Q: The target is GcrA, a putative cell cycle regulator from Alphaproteobacteria.

Target sequence: MSWTEERIGKLRELWGQGMSASEIAELLGNVTRNAVIGKAHRLGLSGRPSPIKKKPTRGATILSLTERMCKWPVGDPKHPDFHFCGKPALPGMPYCAEHAALAYQPAKKREEERKFSVA

Starting minibinder: SPPYEPVAPPELPAEKLREIIKLLRKEIRKLEKEGKDGEQIRILRKALRIHRARLRVVMKEQQ

Folding the sequences together gives this model.
Amino acid sequence: MSWTEERIGKLRELWGQGMSASEIAELLGNVTRNAVIGKAHRLGLSGRPSPIKKKPTRGATILSLTERMCKWPVGDPKHPDFHFCGKPALPGMPYCAEHAALAYQPAKKREEERKFSVA
Amino acid sequence: SPPYEPVAPPELPAEKLREIIKLLRKEIRKLEKEGKDGEQIRILRKALRIHRARLRVVMKEQQ
Repeated sequence: MSWTEERIGKLRELWGQGMSASEIAELLGNVTRNAVIGKAHRLGLSGRPSPIKKKPTRGATILSLTERMCKWPVGDPKHPDFHFCGKPALPGMPYCAEHAALAYQPAKKREEERKFSVA
Repeated sequence: SPPYEPVAPPELPAEKLREIIKLLRKEIRKLEKEGKDGEQIRILRKALRIHRARLRVVMKEQQ
């Protein structure tokens, strides 16, 4: 009793979400990573998924965000790549220096202060 | 001299900000439902306020 219709459907769903063969094998139980790969191949699922993608450490996740971290959003909020910048925020600001420069400008009339870009 | 004026950077369009706000509210509700970590909820509520304020700036500049 290895590849029931229910287990095949779950394999397709998890594969489409980008889950690795190792993770799928652990979730389904009673199958090896190689068995998952072989079944996916026989089902004609497109392209082998990349090797297990560790949750890349890209700044700060929502659950790891702290008060002093830059809250500039990076990536598409609907995708697993979404994160906050996570660099130290400037005192009294929600963003690091780089992103604060994009989100604010000085009380402005000083656009002629670009001399050093000519040097 | 006044410190800074907020601006509407093109990297943060209104649609993206709305999705971020929705995601933050979803995560806050999860933590509240599970009775978890009041400090993380407070941090996320502050982030929610920051992005809502940013959205108001963006929408004001669209007028």

A: Every structure and binding outcome here is a computer prediction, not a measurement.

Q: Should I expect the binder edits Tyr4Phe, Leu24Lys and Ile43Thr to leave binding intact, or change it?

A: Change it, greatly for the worse; no reliable complex is predicted. In the starting binder, Tyr4 lies against target residues 104–106, Ile43 meets target Leu65 and Thr66, and Leu24 grazes target Phe84. Making nonpolar positions polar may be the cost. The starting design remains the baseline.

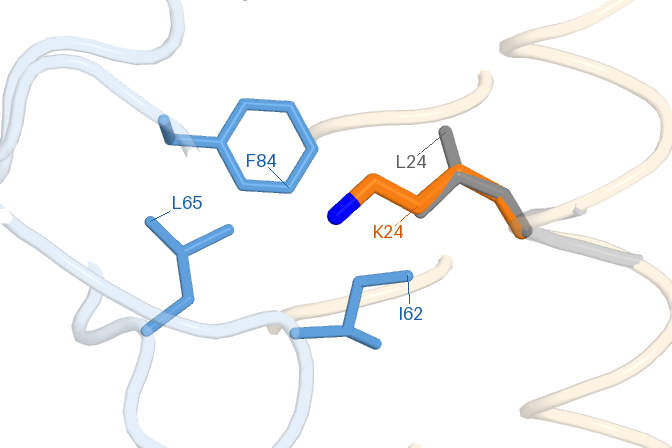
Leu24Lys, overlaid on the earlier pose near target Ile62, Leu65 and Phe84, with the old side chain gray, the new orange and target residues blue. Each close-up shows one of several predicted models, with close polar atoms joined by dashes; the text counts only contacts that most of the models share.

Q: With Pro3Lys and Lys16Tyr, is predicted binding stronger or weaker?

A: Stronger. Lys3 forms a backbone hydrogen bond with target Ala107, which proline, lacking an amide hydrogen, could not donate. In the first helix, Tyr16 keeps lysine's contacts with target Gly75 and Pro77 and adds Pro73; aromatic rings suit proline surfaces. Either edit could be responsible, and both enter the baseline.

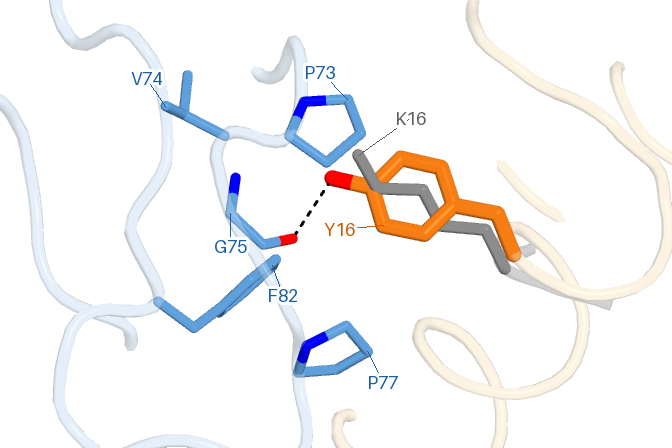
Lys16Tyr beside target Pro73, Gly75 and Pro77.

Q: Would a variant with Pro6Tyr, Glu19Gln and Arg54Tyr lose grip?

A: Yes, its predicted grip loosens sharply. Tyr6 gains a hydrogen bond to target Tyr104, but Gln19 loses touch with target Lys78, and Tyr54 gives up arginine's hydrogen bond to the target's Ala103 backbone. Binder Pro9 also leaves target Trp72. The baseline stands.

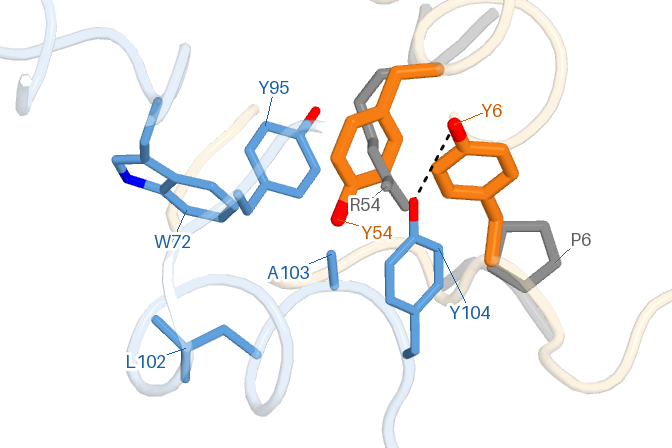
Arg54Tyr and Pro6Tyr near target Tyr95, Ala103 and Tyr104.

Q: Do Glu5Gln and Leu12Gln weaken binding?

A: Yes, in the prediction, so neither stays. Gln5 keeps the strand's backbone bond to target Gln105, and loop residue 12 still meets target Trp72 and Pro73. No contact loss explains it, though a polar amide may suit those rings less than leucine does.

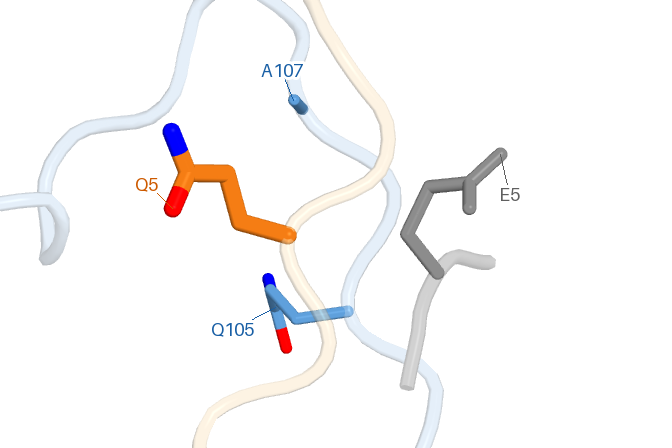
Glu5Gln near target Gln105 and Ala107, with the old binder overlaid on the new pose.

Q: Your verdict on Glu5Arg, Pro6Met and Ile20Val: tighter, looser or the same?

A: About the same, as modelled. Arg5 still pairs with target Gln105 through the backbone, Met6 replaces proline against target Tyr104, and Val20 retains target Pro73, Pro77 and Phe82. The baseline is unchanged.

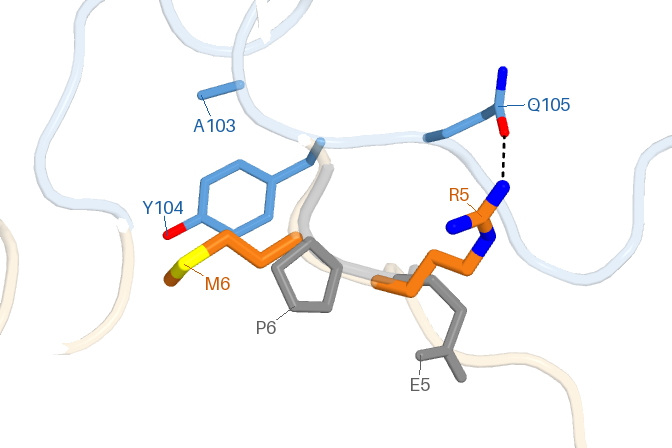
Glu5Arg and Pro6Met alongside target Tyr104 and Gln105.

Q: Should I expect Pro6Met and Ile20Val with Arg54Gln to change binding?

A: Yes, for the better, by prediction. Met6 holds target Tyr104, while Val20 lets go of target Pro77 and Gln54 only brushes target Tyr95 and Ala103. Elsewhere, binder Tyr16 and His51 gain contacts with target Pro73, and binder Pro9 with target Leu102. Comparison with the previous variant points to Gln54 or to keeping Glu5. All three edits join the baseline.

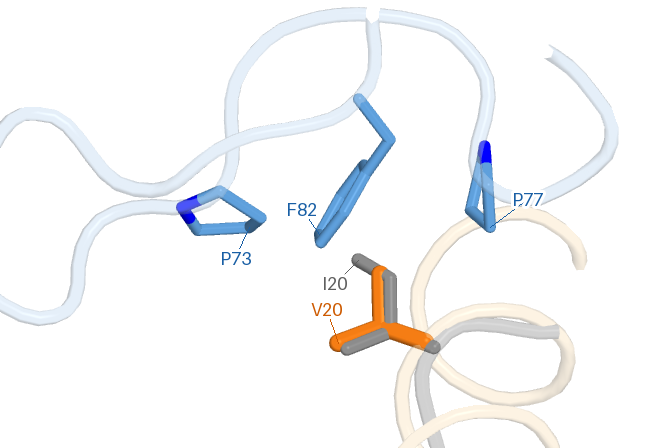
Ile20Val facing target Pro73, Pro77 and Phe82.

Q: Stronger or weaker with Tyr4Leu, Leu12Ile and Lys46His?

A: Weaker, computationally, so the baseline holds. Leu4 keeps tyrosine's neighbors, but Ile12 loses target Pro73, and His46 trades a salt bridge with target Glu67 for a hydrogen bond. Mostly uncharged histidine is probably a poorer partner for that acid.

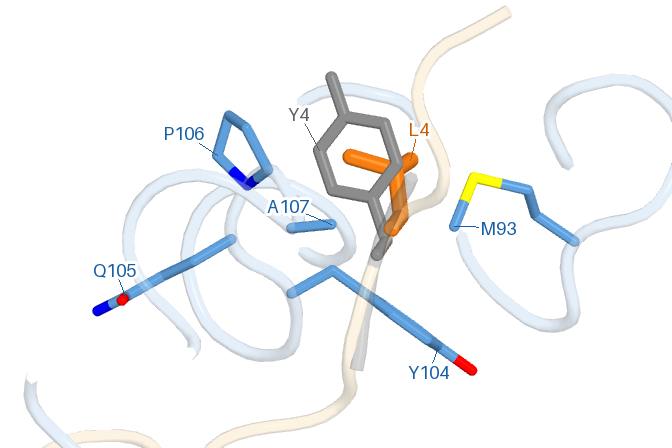
Tyr4Leu against target Met93, Tyr104, Gln105 and Pro106.

Q: Would Glu5Lys, Pro9Lys and Leu24Lys cost the binder its grip?

A: Yes, severely: the prediction finds no dependable bound arrangement. In the baseline, which stays, Pro9 rests on target Trp72 and Leu102, and Leu24 on target Phe84, all unpromising neighbors for a charge. Both variants carrying Leu24Lys behave this way, making it a suspect, though it never appears alone.

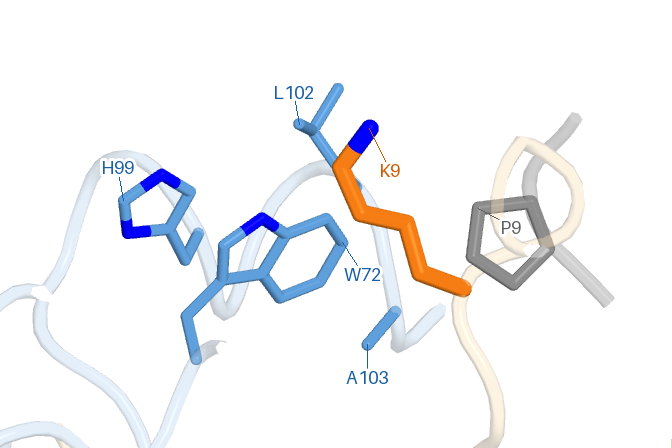
Pro9Lys, overlaid on the earlier pose near target Trp72 and Leu102.

Q: Do Glu5Ser, Tyr16Gln and Ala47Gly weaken binding?

A: They are predicted to, and are dropped. Ser5 preserves the backbone pairing, but Gln16 loses the hydrogen bond to target Pro73 and covers less of that loop. Position 47 hardly reaches the target either way, although glycine may destabilize the binder's second helix.

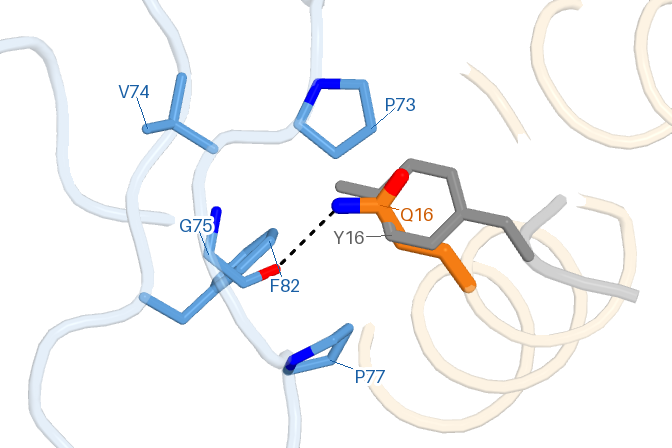
Tyr16Gln beside target Pro73, Gly75 and Pro77.

Q: Tighter, looser or the same for Val20Ile with Glu27Ala?

A: Much the same in the model, leaving the baseline in place. Ile20 regains target Pro77, and Ala27 still touches target Ile62. Position 20 seems to accept either branched side chain, and glutamate's charge at 27 looks dispensable.

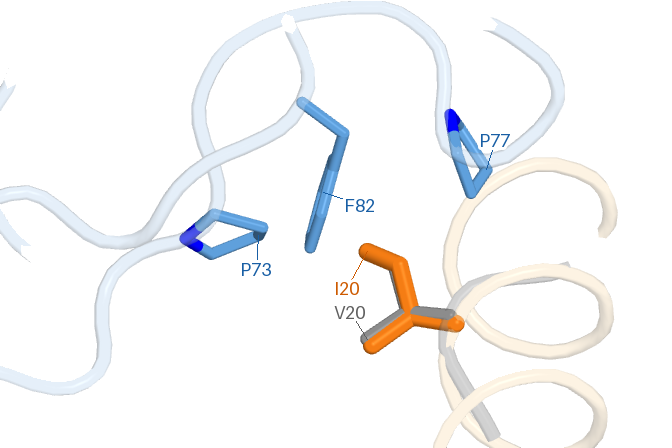
Val20Ile facing target Pro73, Pro77 and Phe82.

Q: Should I expect Tyr16Lys, Gly38Pro and Gln54His to leave binding intact?

A: No, predicted binding is far worse, and the baseline stays. Lys16 keeps the hydrogen bonds but no longer lies against target Gly75. His54 adds a hydrogen bond to target Tyr95, and position 38 remains off the interface. These shifts hardly explain so large a drop, though losing the ring at 16 again accompanies a decline.

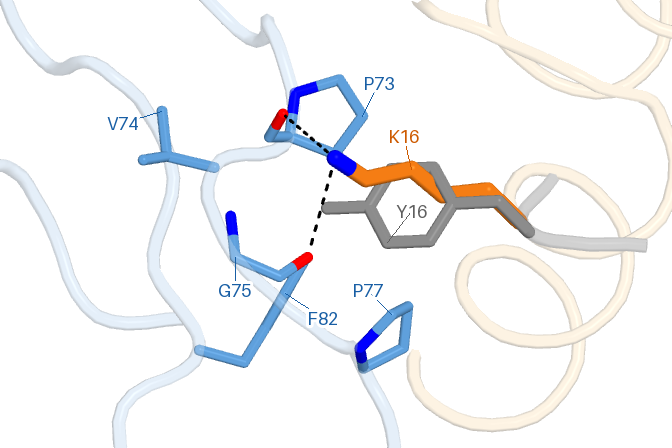
Tyr16Lys beside target Pro73, Gly75 and Pro77.

Q: Stronger or weaker with Lys22Arg, Gly38Pro and Glu61Ala?

A: Stronger, as predicted, and this becomes the baseline. None of these helix positions steadily touches the target, before or after, so contacts don't explain the gain. An effect on the binder's own fold is possible.

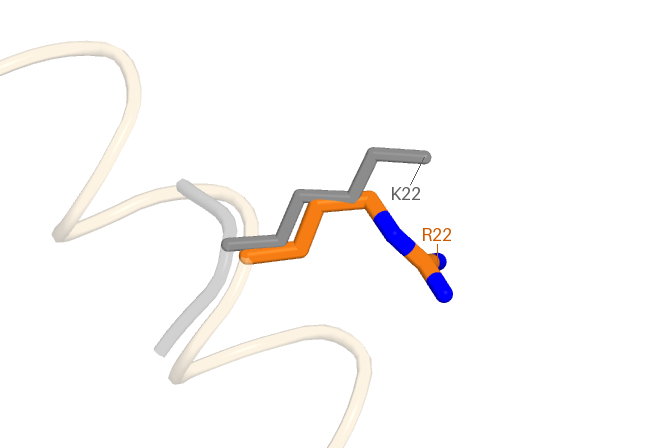
Lys22Arg, with no target residue close enough to draw.

Q: Would a Leu12Val and Leu44Asn variant lose grip?

A: Yes, its computed grip loosens, so it is set aside. Val12 falls short of target Pro73, and Asn44 only skims target Ile62, which leucine contacts well. Binder Gln40 also loses its backbone bond to target Leu63. Both sites seem to favor leucine's nonpolar reach.

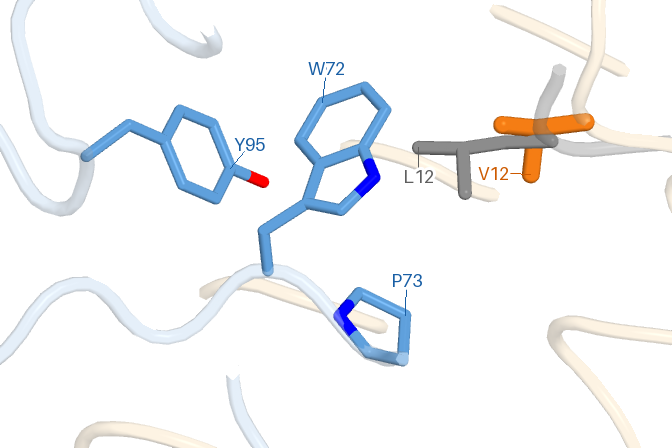
Leu12Val near target Trp72 and Pro73.

Q: Do Met6Leu and Leu24Val weaken binding?

A: Yes, by prediction, and the baseline remains. Leu6 adds target Ala103 to its Tyr104 contact, and position 24 stays marginal. However, binder His51 stops nestling against target Lys71 and Pro73, perhaps reflecting a shift in the helices.

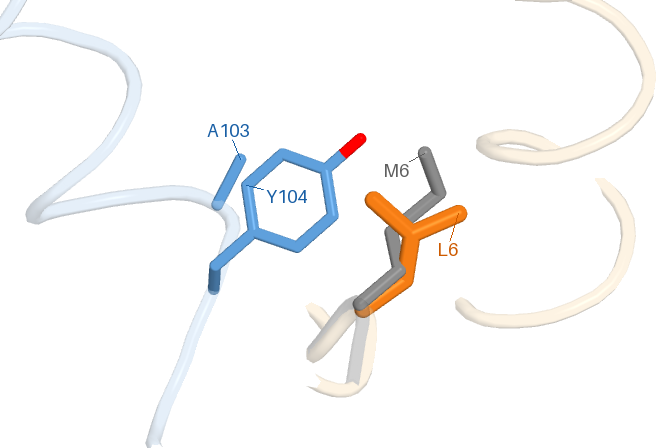
Met6Leu next to target Ala103 and Tyr104.

Q: Your verdict on Val7His, Glu19Lys and Lys46Arg?

A: Looser, as modelled, so none is kept. His7 adds hydrogen bonds to target Leu102 and Gln105, and Arg46 maintains the salt bridge to target Glu67. Lys19, however, forfeits the salt bridge to target Lys78, which may outweigh those gains.

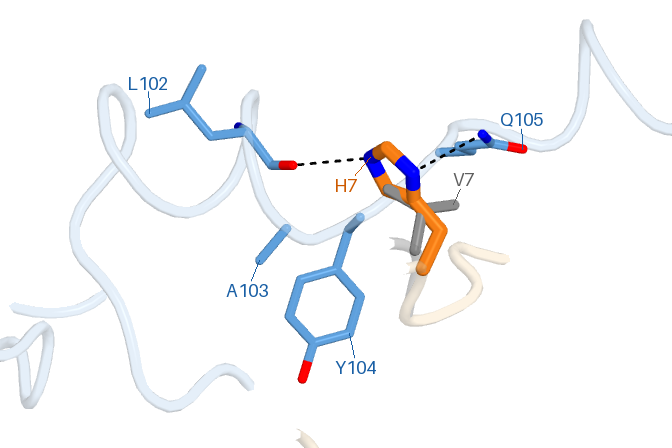
Val7His alongside target Leu102, Ala103, Tyr104 and Gln105.

Q: Should I expect Tyr4Asn, Leu12Val and His51Tyr to change binding?

A: Yes, the prediction is much worse, and they are discarded. Asn4 surrenders nearly all of tyrosine's contacts, Val12 leaves the target, and the backbone bonds from binder residues 3 and 5 disappear. Tyr51 retains the hydrogen bond to target Lys71, so the damage seems concentrated in the strand and the loop after it.

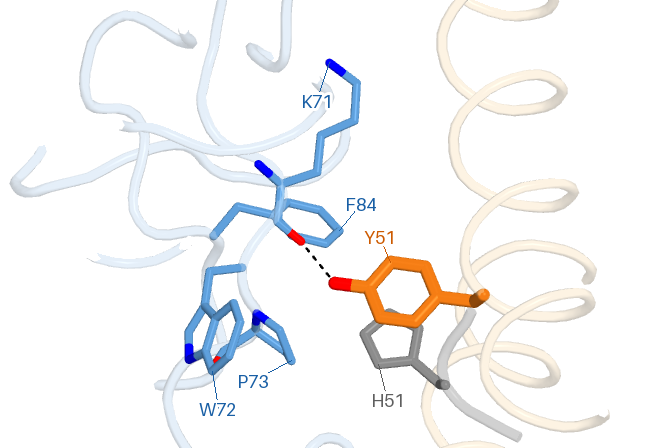
His51Tyr near target Lys71, Pro73 and Phe84.

Q: Which design is best overall?

A: The baseline carrying Pro3Lys, Pro6Met, Lys16Tyr, Ile20Val, Lys22Arg, Gly38Pro, Arg54Gln and Glu61Ala. It is predicted to bind far better than the start, with a confidently modelled interface.

Its sequence: SPKYEMVAPPELPAEYLREVIRLLRKEIRKLEKEGKDPEQIRILRKALRIHRAQLRVVMKAQQ

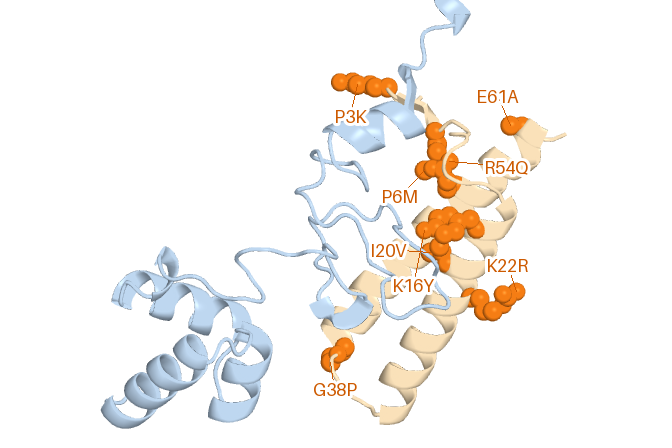
The final complex, with the target pale blue, the binder pale orange and side chains that differ from the start as orange spheres.

Q: What does this target want from a binder?

A: The predictions favor backbone pairing between binder residues 3–7 and target residues 103–107, with Tyr4 covering target Met93 and Tyr104. They favor nonpolar Pro9 and Leu12 against target Trp72, aromatic Tyr16 along the target's Pro73–Pro77 loop, and valine or isoleucine at 20.

Binder Leu23, Ile43 and Leu44 cover the target's Ile62–Thr66 stretch, while binder Gln40 and His51 hydrogen-bond to target backbone. Charges should be complementary: an acid at 19 for target Lys78, and bases at 42 and 46 for target Glu67.

The predictions argue against lysine at 9 or 24, replacing Tyr4, Leu12 or Tyr16, and aromatic rings at 54, although these lessons all come from combined edits. Extra hydrogen bonds do not reliably improve predicted binding.